The target is the tail protein from Candidatus Aminicenantes bacterium ADurb.Bin147.

Target sequence: MGSIKDIITAIEVRLTALGFIISDEVFDFDSEPTSKIDNAYRIETRMIENTGQMFNLVNTVDEVTIYIAYKAGRNRRTVWKSALDDRETIEVDLINAAGISGLSSDPLLTMDQEASQTKELTNYIISRLVFAVDYVRDVSPS

Starting minibinder sequence: QRRGRRLTAEERAFLREAIRENGLDRLLTEEEIEQLINFLATFGGGPARRRRWRRHIRDFRPIAERIAAERRAAQ

Predicted starting complex, target first:
């Protein structure tokens, strides 16, 4: 057990390399961070489906959602544009990262463009970046 | 196939060639080869699909060897 854990860890490595800081605080489009964080992210995941199986191998799709919080000050328009730039940068980075595609589960990430949005709240601009992750699990008994 | 994923003739030829290159056609029955192809057809698409196919066909060889050995032992 660990395919999705390894994928999430590899995503975290990439987000750290891009300058984002992991947050333990739960926030989303409806609930702003209550601590004073900036350029901070959190990740959710859920299994959507198993798409095929041969012997001990199971092809699986998970949804991985990355929420990013940007502190919105007086220059909200600039912060908004930066968040939109970051969305494209993150998509390109994650899809092409050798540290992700090289994992034994062979993950393929695709951004859900329709589900990925950026929203301005009272004190924050928050991005929700949604990826479908297609990967192979080995379900052999130990 | 309920997933609606059909392979083109070109894609099937690619998979069969990769299967032959890795010796799986000498280890698996035709029925087992079709099962493998159907499994590979479920893989996500895009430019990486053929690389992913080659990787998983190569990595299937130890499994195919076990399947073939079990079949011989049952004769």
């Amino acid at each position: 057990m660990g395919s999705i854990k390894d994928i999430i860890t590899a995503i975290e490595v990439r987000l750290t390399a891009l300058g984002f800081i992991i947050s333990d605080e739960v926030f989303d489009f409806d609930s702003e961070p209550t601590s004073k964080i900036d350029n901070a992210y959190r990740i959710e995941t859920r299994m959507i489906e198993n798409t095929g199986q041969m012997f001990n191998l199971v092809n699986t799709v998970d949804e991985v959602t990355i929420y990013i919080a940007y502190k919105a000050g007086r220059n909200r328009r600039t912060v908004w544009k930066s968040a939109l730039d970051d969305r494209e940068t993150i998509e390109v980075d994650l899809i092409n990262a050798a540290g992700i595609s090289g994992l034994s589960s062979d993950p393929l990430l695709t951004m859900d463009q329709e589900a990925s949005q950026t929203k301005e709240l009272t004190n924050y601009i928050i991005s929700r970046l949604v990826f479908a992750v297609d990967y192979v699990r080995d379900v052999s008994p130990s | 196939q309920r997933r609606g994923r059909r392979l083109t003739a070109e894609e099937r030829a690619f998979l069969r060639e990769a299967i032959r290159e890795n010796g799986l056609d000498r280890l698996l029955t035709e029925e087992e080869i079709e099962q493998l192809i159907n499994f590979l057809a479920t893989f996500g698409g895009g430019p990486a699909r053929r690389r992913r196919w080659r990787r998983h066909i190569r990595d299937f060889r130890p499994i195919a060897e076990r399947i073939a050995a079990e079949r011989r032992a049952a004769q």

Every structure and outcome below was computed, and no binding was measured in the lab.

## Design 1: Arg55→Asn

Arg55→Asn ranked lower than the starting design. From the binder's third helix, Arg55 had formed a salt bridge with the target's Asp106 and hydrogen-bonded to the backbone of Ser101 and Leu103. Asparagine is neutral and probably too short for that job, though the variant could not be placed reliably on the target.

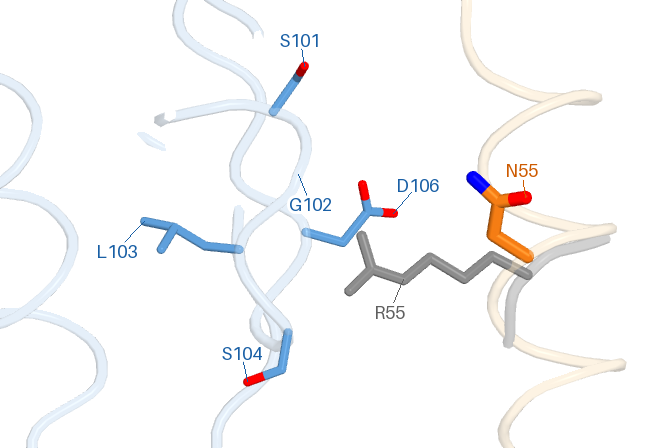
Arg55→Asn near the target's Ser101, Leu103 and Asp106, with the old side chain in gray, the new one in orange and target residues in blue. Throughout, dashed lines are the polar contacts of just the one model drawn; the discussion ignores those that don't recur across predictions.

## Design 2: Arg51→Phe + Arg55→Leu

Arg51→Phe + Arg55→Leu was predicted to destabilize the complex severely. Both binder arginines had paired with the target's Asp106, and hydrophobic side chains offer an aspartate neither charge nor hydrogen bonds. That is a plausible cause, but the binding mode was uncertain and the swaps' separate effects are unknown.

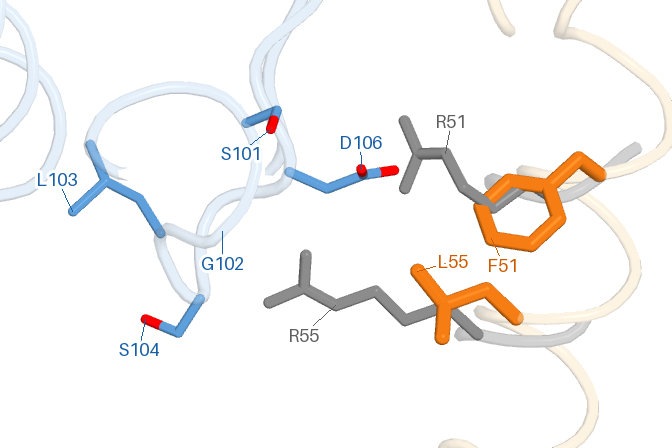
Arg51→Phe + Arg55→Leu beside the target's Ser101, Leu103 and Asp106.

## Design 3: Gly44→Asn + Gly45→Tyr

Gly44→Asn + Gly45→Tyr ranked far lower. In the loop before the binder's third helix, Gly44 had made a backbone hydrogen bond to the target's Asp134, while Gly45 grazed Leu108. The new side chains may have crowded this close approach or strained the turn, although no dependable pose emerged to show it.

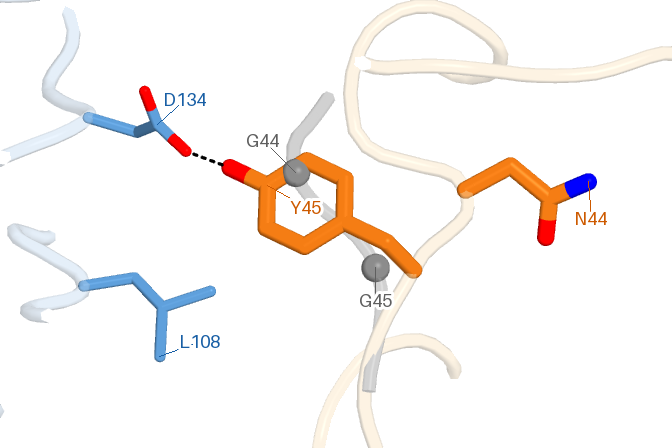
Gly44→Asn + Gly45→Tyr with the target's Leu108 and Asp134.

## Design 4: Arg52→Lys + Arg55→Gln

With Arg52→Lys + Arg55→Gln, the binder was predicted to bind much more weakly. Its Arg52 had formed salt bridges with the target's Asp106 and Asp134, hydrogen-bonded to their backbones and rested against Leu108. Lysine keeps the charge but lacks arginine's broad fan of hydrogen-bond donors, and glutamine drops the charge at 55. Either loss could matter, and the new contacts remained unresolved.

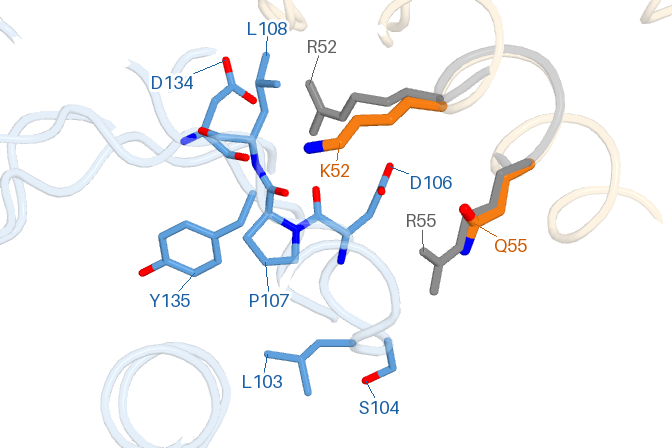
Arg52→Lys + Arg55→Gln laid onto the earlier design's pose, near the target's Leu103, Asp106, Leu108 and Asp134.

## Design 5: Arg3→Lys + Phe43→Lys

Arg3→Lys + Phe43→Lys was predicted to be damaging. The binder's Arg3 had only brushed the target's Thr51, whereas Phe43 lay against Asn59 and Val136. Putting a charge where a ring had covered a valine seems the likelier problem, but the swaps came together and the placement was unreliable.

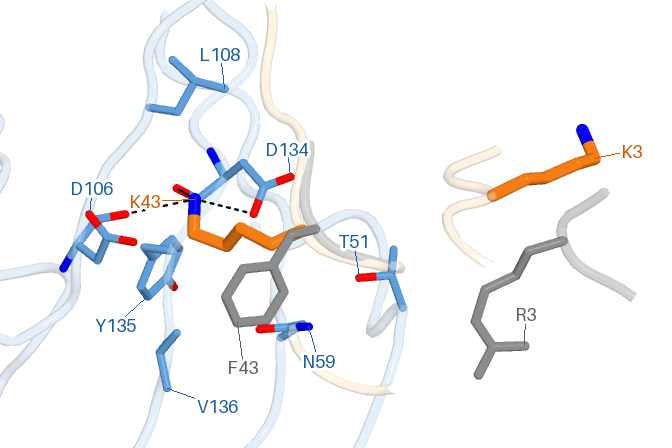
Arg3→Lys + Phe43→Lys with the target's Thr51, Asn59 and Val136.

## Design 6: Ala48→Gly + Ile63→Leu

Ala48→Gly + Ile63→Leu ranked lower. In the binder's third helix, Ala48 had lightly touched the target's Leu108, and Ile63 had packed against Phe55 and Leu57. Glycine tends to loosen a helix, and leucine branches differently from isoleucine. Without a trustworthy pose, both explanations stay tentative.

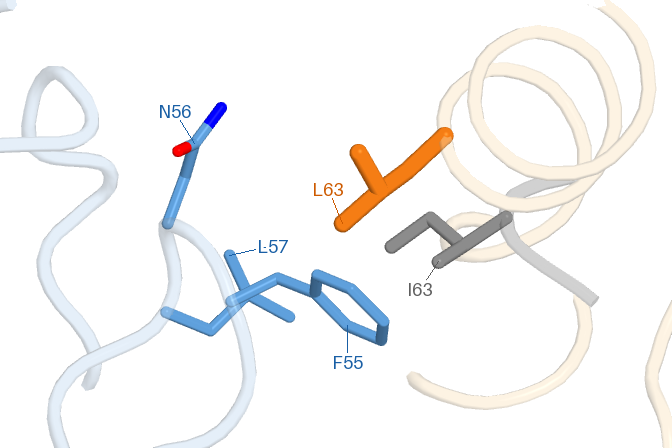
Ile63→Leu beside the target's Phe55 and Leu57.

## Design 7: Thr42→His

Thr42→His was predicted to be highly damaging. From the binder's second helix, Thr42 had nestled against the target's Thr51 and Gly52, with its backbone hydrogen-bonded to Asn59. A histidine ring may be too large for such close quarters, though the model settled on no clear arrangement. The starting sequence remained the working design.

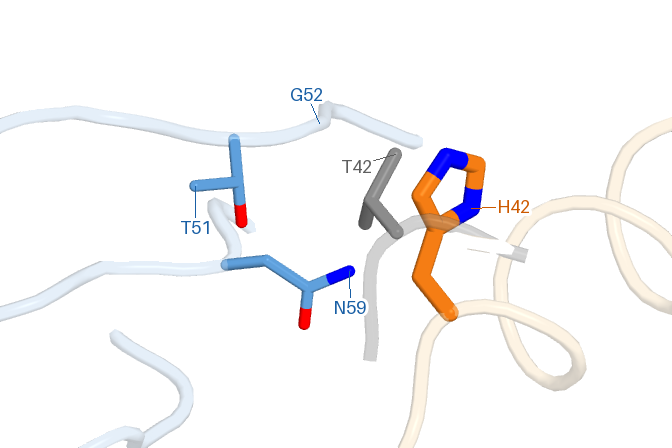
Thr42→His with the target's Thr51, Gly52 and Asn59.

## Design 8: Arg3→Val + Gly44→Pro

Arg3→Val + Gly44→Pro was predicted to stabilize the complex, and both swaps entered the working design. The binder's Val3 made no lasting target contact. Pro44 gave up glycine's backbone hydrogen bond to the target's Asp134 and instead packed against that residue and Leu108. Proline may have added nonpolar contact while stiffening the loop, although its share of the gain was not isolated.

Elsewhere, the binder's Phe60 took over from Ile63 against the target's Phe55, and Arg52 lost its salt bridge to Asp134.

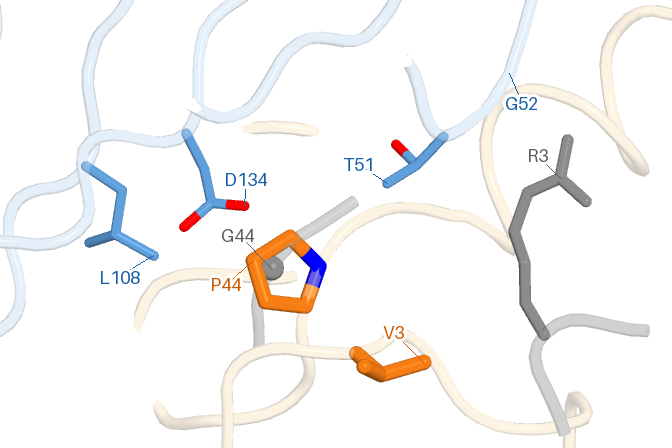
Arg3→Val + Gly44→Pro with the target's Thr51, Leu108 and Asp134.

## Design 9: His56→Lys + Ile67→Phe

His56→Lys + Ile67→Phe ranked far below the working design. The binder's His56 had hydrogen-bonded to the target's Asp106 and packed against it and Val136, while Ile67 had met Phe55. Lysine might seem a natural partner for aspartate, but it could cover the valine poorly, and phenylalanine might crowd position 67. The pose was too uncertain to decide.

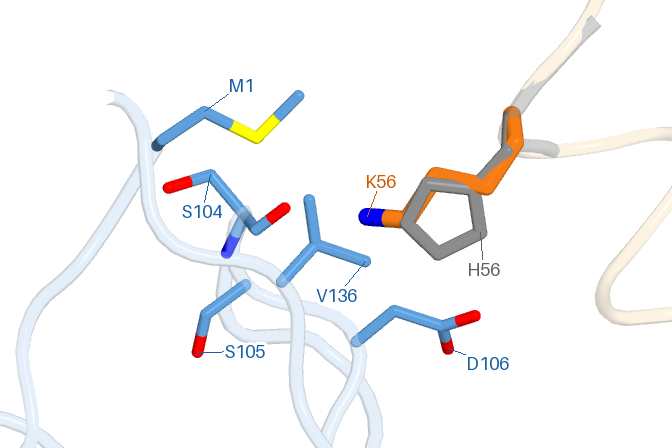
His56→Lys near the target's Met1, Asp106 and Val136.

## Design 10: Arg2→Ile + Phe39→Leu

Arg2→Ile + Phe39→Leu was predicted to bind far more weakly. The binder's Arg2 had been marginal, just reaching the target's Val61 and Asp134. Phe39, in the second helix, had spread across Gly52, Gln53, Met54, Leu57, Val58, Asn59 and Val136. Leucine probably cannot cover that surface as a flat ring does, but this is an inference from a paired change with no reliable pose.

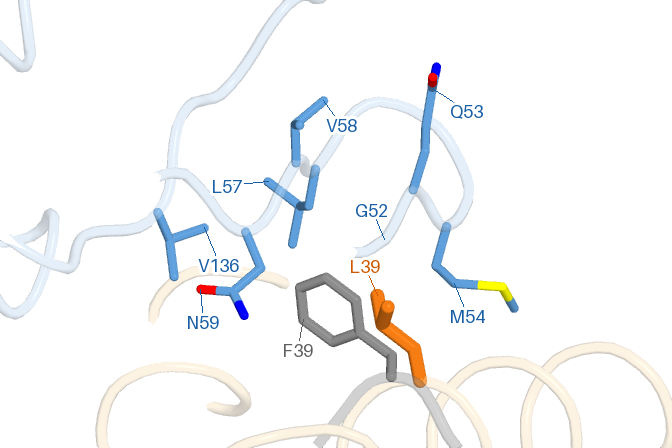
Phe39→Leu among the target's Gly52, Met54, Leu57, Asn59 and Val136.

## Design 11: His56→Phe

His56→Phe was predicted to bind more tightly and became the working design. The new ring left the target's Asp106, kept Val136 and reached Met1, Met54 and Leu57. The binder's Arg52 also lost its packing and salt bridge with Asp106.

Here a single swap gave up polar contacts and still came out ahead. Position 56 can evidently reach a hydrophobic patch, which suggests why phenylalanine suited it and is consistent with the poor showing of the lysine-containing design.

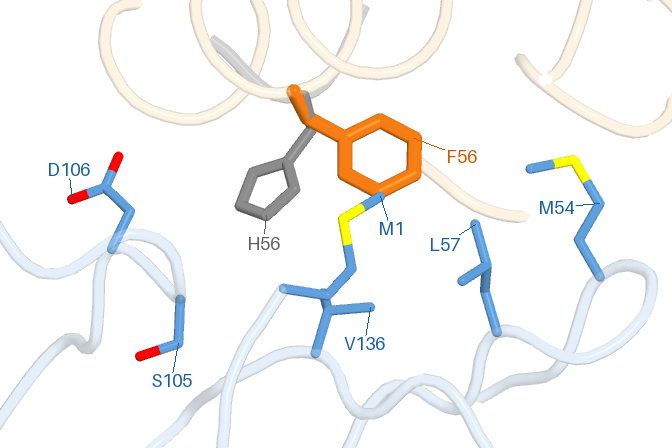
His56→Phe with the target's Met1, Met54, Leu57, Asp106 and Val136.

## Design 12: Phe43→Leu + Ala48→Ser

Phe43→Leu + Ala48→Ser was predicted to destabilize the complex sharply. Leucine offered less surface than the binder's Phe43 had laid on the target's Asn59 and Val136. Serine, near Leu108, is more polar than alanine and less favorable in a helix. The pose was unresolved, and since both positions had also changed in earlier lower-ranked pairs, either could be responsible.

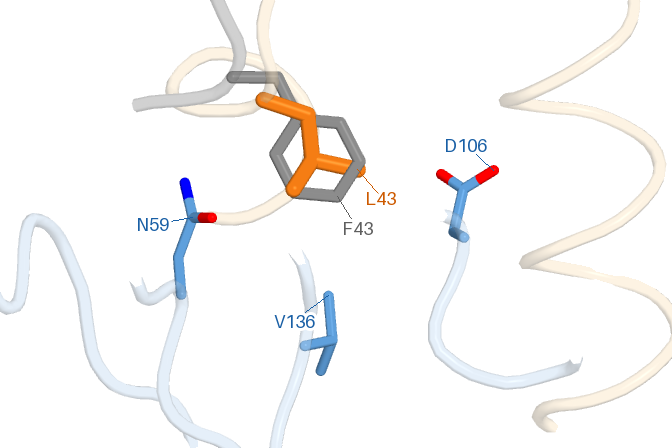
Phe43→Leu near the target's Asn59, Asp106 and Val136.

## Design 13: Leu24→Val + Asp59→Glu

Leu24→Val + Asp59→Glu was predicted to be advantageous, and the pair was carried forward. Binder position 24 had no steady contact with the target before or after. Asp59 had none either, but Glu59, one carbon longer, packed against the target's Ser104 and hydrogen-bonded to the backbone of Ser105. That reach may explain the gain, though Val24 could have helped within the binder.

Meanwhile, the binder's Arg52 regained its packing against Asp106, and Arg55 lost its salt bridge to that residue.

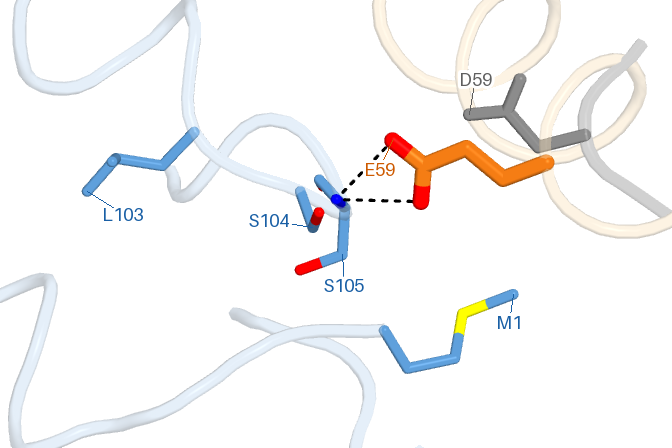
Asp59→Glu beside the target's Ser104 and Ser105.

## Design 14: Thr42→Ile + Glu59→Leu

Thr42→Ile + Glu59→Leu ranked much lower. The binder's Ile42 only skimmed the target's Thr51, losing threonine's contact with Gly52 and its hydrogen bonds to Asn59. Leu59 left Ser104 and Ser105 for Val136.

The binder shifted, pulling Phe39 away from the target's Leu57, Val58 and Asn59. Arg52 and Arg55 gained salt bridges to Asp134, but these apparently could not make up for the lost packing and hydrogen bonds.

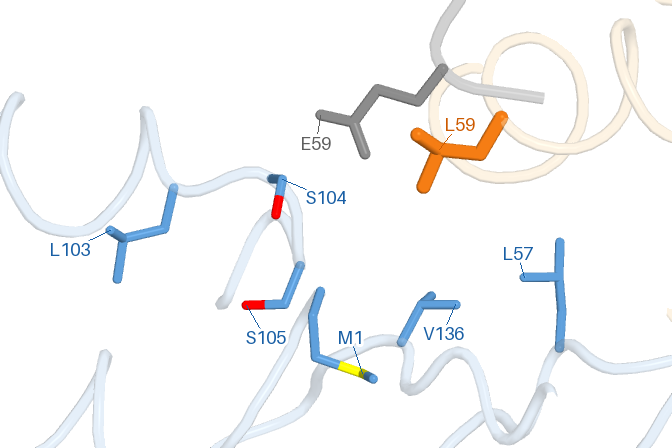
Glu59→Leu with the target's Ser104, Ser105 and Val136.

## Design 15: Ile63→Val

Ile63→Val was predicted to bind more weakly. The binder's isoleucine had packed against the target's Leu57, whereas valine made only glancing contact with Met1. Removing one carbon seems to have left the side chain short of its hydrophobic partner.

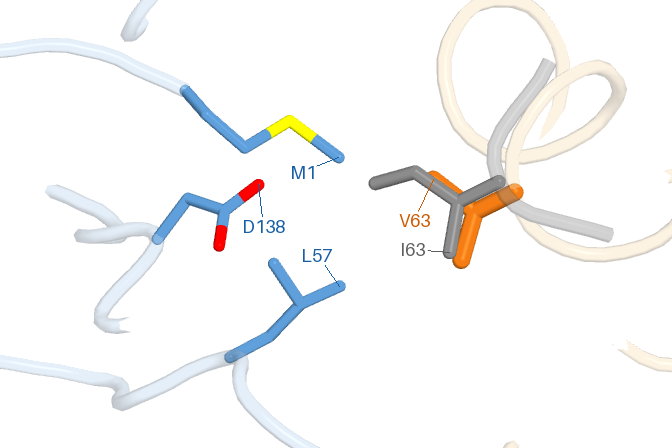
Ile63→Val near the target's Met1 and Leu57.

## Design 16: Arg52→Val + Arg55→Glu

Arg52→Val + Arg55→Glu was predicted to be severely damaging. The binder's Val52 packed against the target's Leu103 and Leu108, and Glu55 hovered at the edge of Ser104, Ser105 and Asp106. The arginines' hydrogen bonds to the target backbone were gone, and a negative charge now sat near an aspartate, both likely costs.

The binder's Phe56 also lost the target's Met54, and Glu59 moved its hydrogen bond from the backbone of Ser105 to that of Met1.

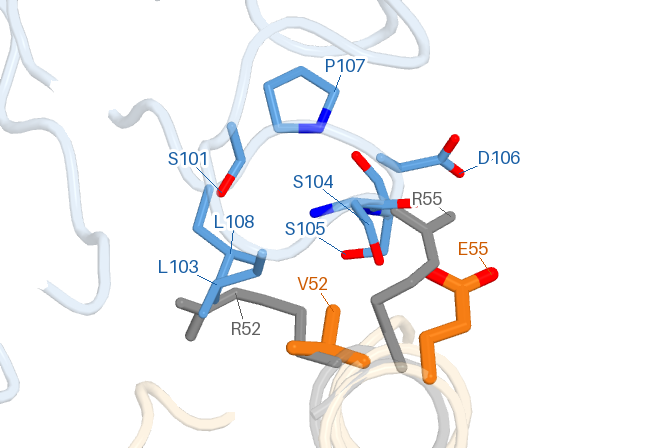
Arg52→Val + Arg55→Glu with the target's Ser101, Leu103, Asp106 and Leu108.

## Design 17: Phe60→Trp

Phe60→Trp ranked lower. Tryptophan touched the same target residues as before: Met54, Phe55 and Leu57. The binder's Glu59 gained a hydrogen bond to Ser104, but Ile63 lost its contact with Leu57. The bigger ring may have displaced its neighbor without finding a new partner of its own.

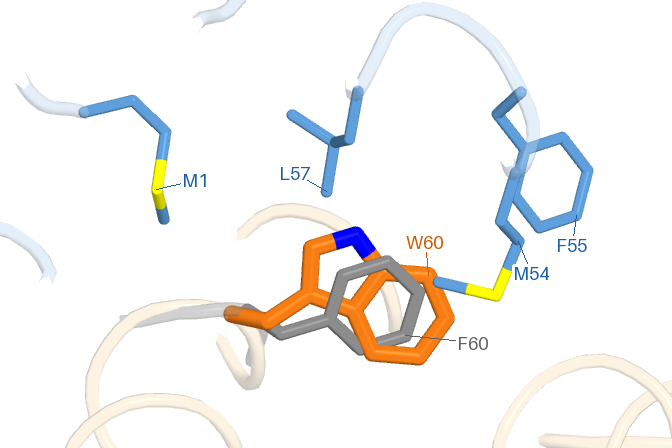
Phe60→Trp against the target's Met54, Phe55 and Leu57.

## Design 18: Ala13→Glu + Glu59→Asp

Ala13→Glu + Glu59→Asp was predicted to destabilize the complex. Position 13, in the binder's first helix, made no lasting target contact in either form. Asp59 lost the hydrogen bond to the target's Ser105 backbone and scarcely reached Ser104, while the binder's Thr42 slipped off Gly52. This supports the idea that glutamate's length matters, though an effect of Glu13 cannot be excluded.

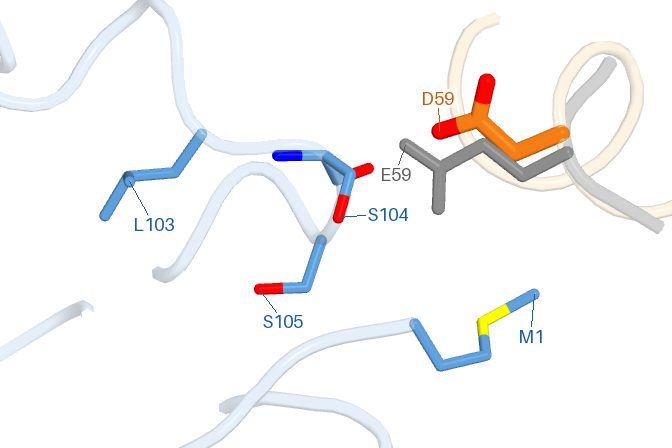
Glu59→Asp near the target's Ser104 and Ser105.

## What this target wants

The best overall was design 13, which carried Arg3→Val + Leu24→Val + Gly44→Pro + His56→Phe + Asp59→Glu. It ranked far above the start, with a confidently predicted interface.

Final sequence: QRVGRRLTAEERAFLREAIRENGVDRLLTEEEIEQLINFLATFPGGPARRRRWRRFIREFRPIAERIAAERRAAQ

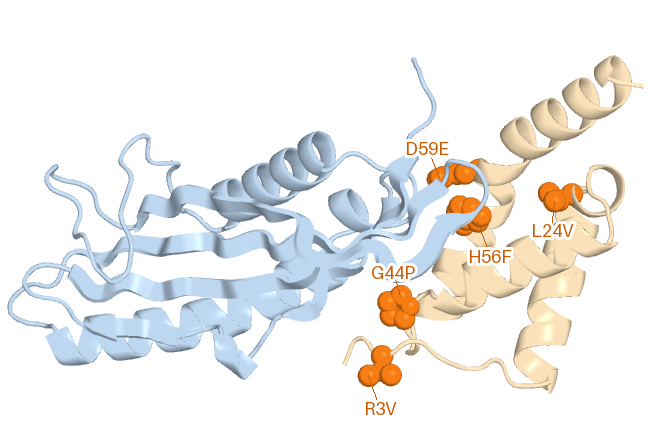
The final complex, with the target in pale blue, the binder in pale orange and the side chains that differ from the start as orange spheres.

The predictions favor well-fitted hydrophobic side chains over the target's Met54, Phe55, Leu57 and Val136. The binder's Phe39, Phe43, Phe56 and Phe60 supply the rings, with Leu36, Ile63 and Ile67 alongside. Single swaps give the clearest evidence: phenylalanine over histidine at 56, phenylalanine over tryptophan at 60, and isoleucine over valine at 63.

Around the target's Asp106, they favor arginines at binder positions 51, 52 and 55. In the final model only Arg51 kept a salt bridge, while the other two hydrogen-bonded to the target backbone, so their reach and donors probably matter as well as their charge. They also favor a small, polar threonine at 42 beside the target's Asn59 and, on evidence from paired swaps, proline at 44 against Leu108 and glutamate at 59 reaching the Ser105 backbone.

The changes to avoid, by these predictions, are replacing those arginines, adding bulk at binder positions 42 or 60, and shortening 63. Trading the rings at 39 or 43 for nonaromatic side chains and shortening 59 also look risky, though each was tried only alongside another swap.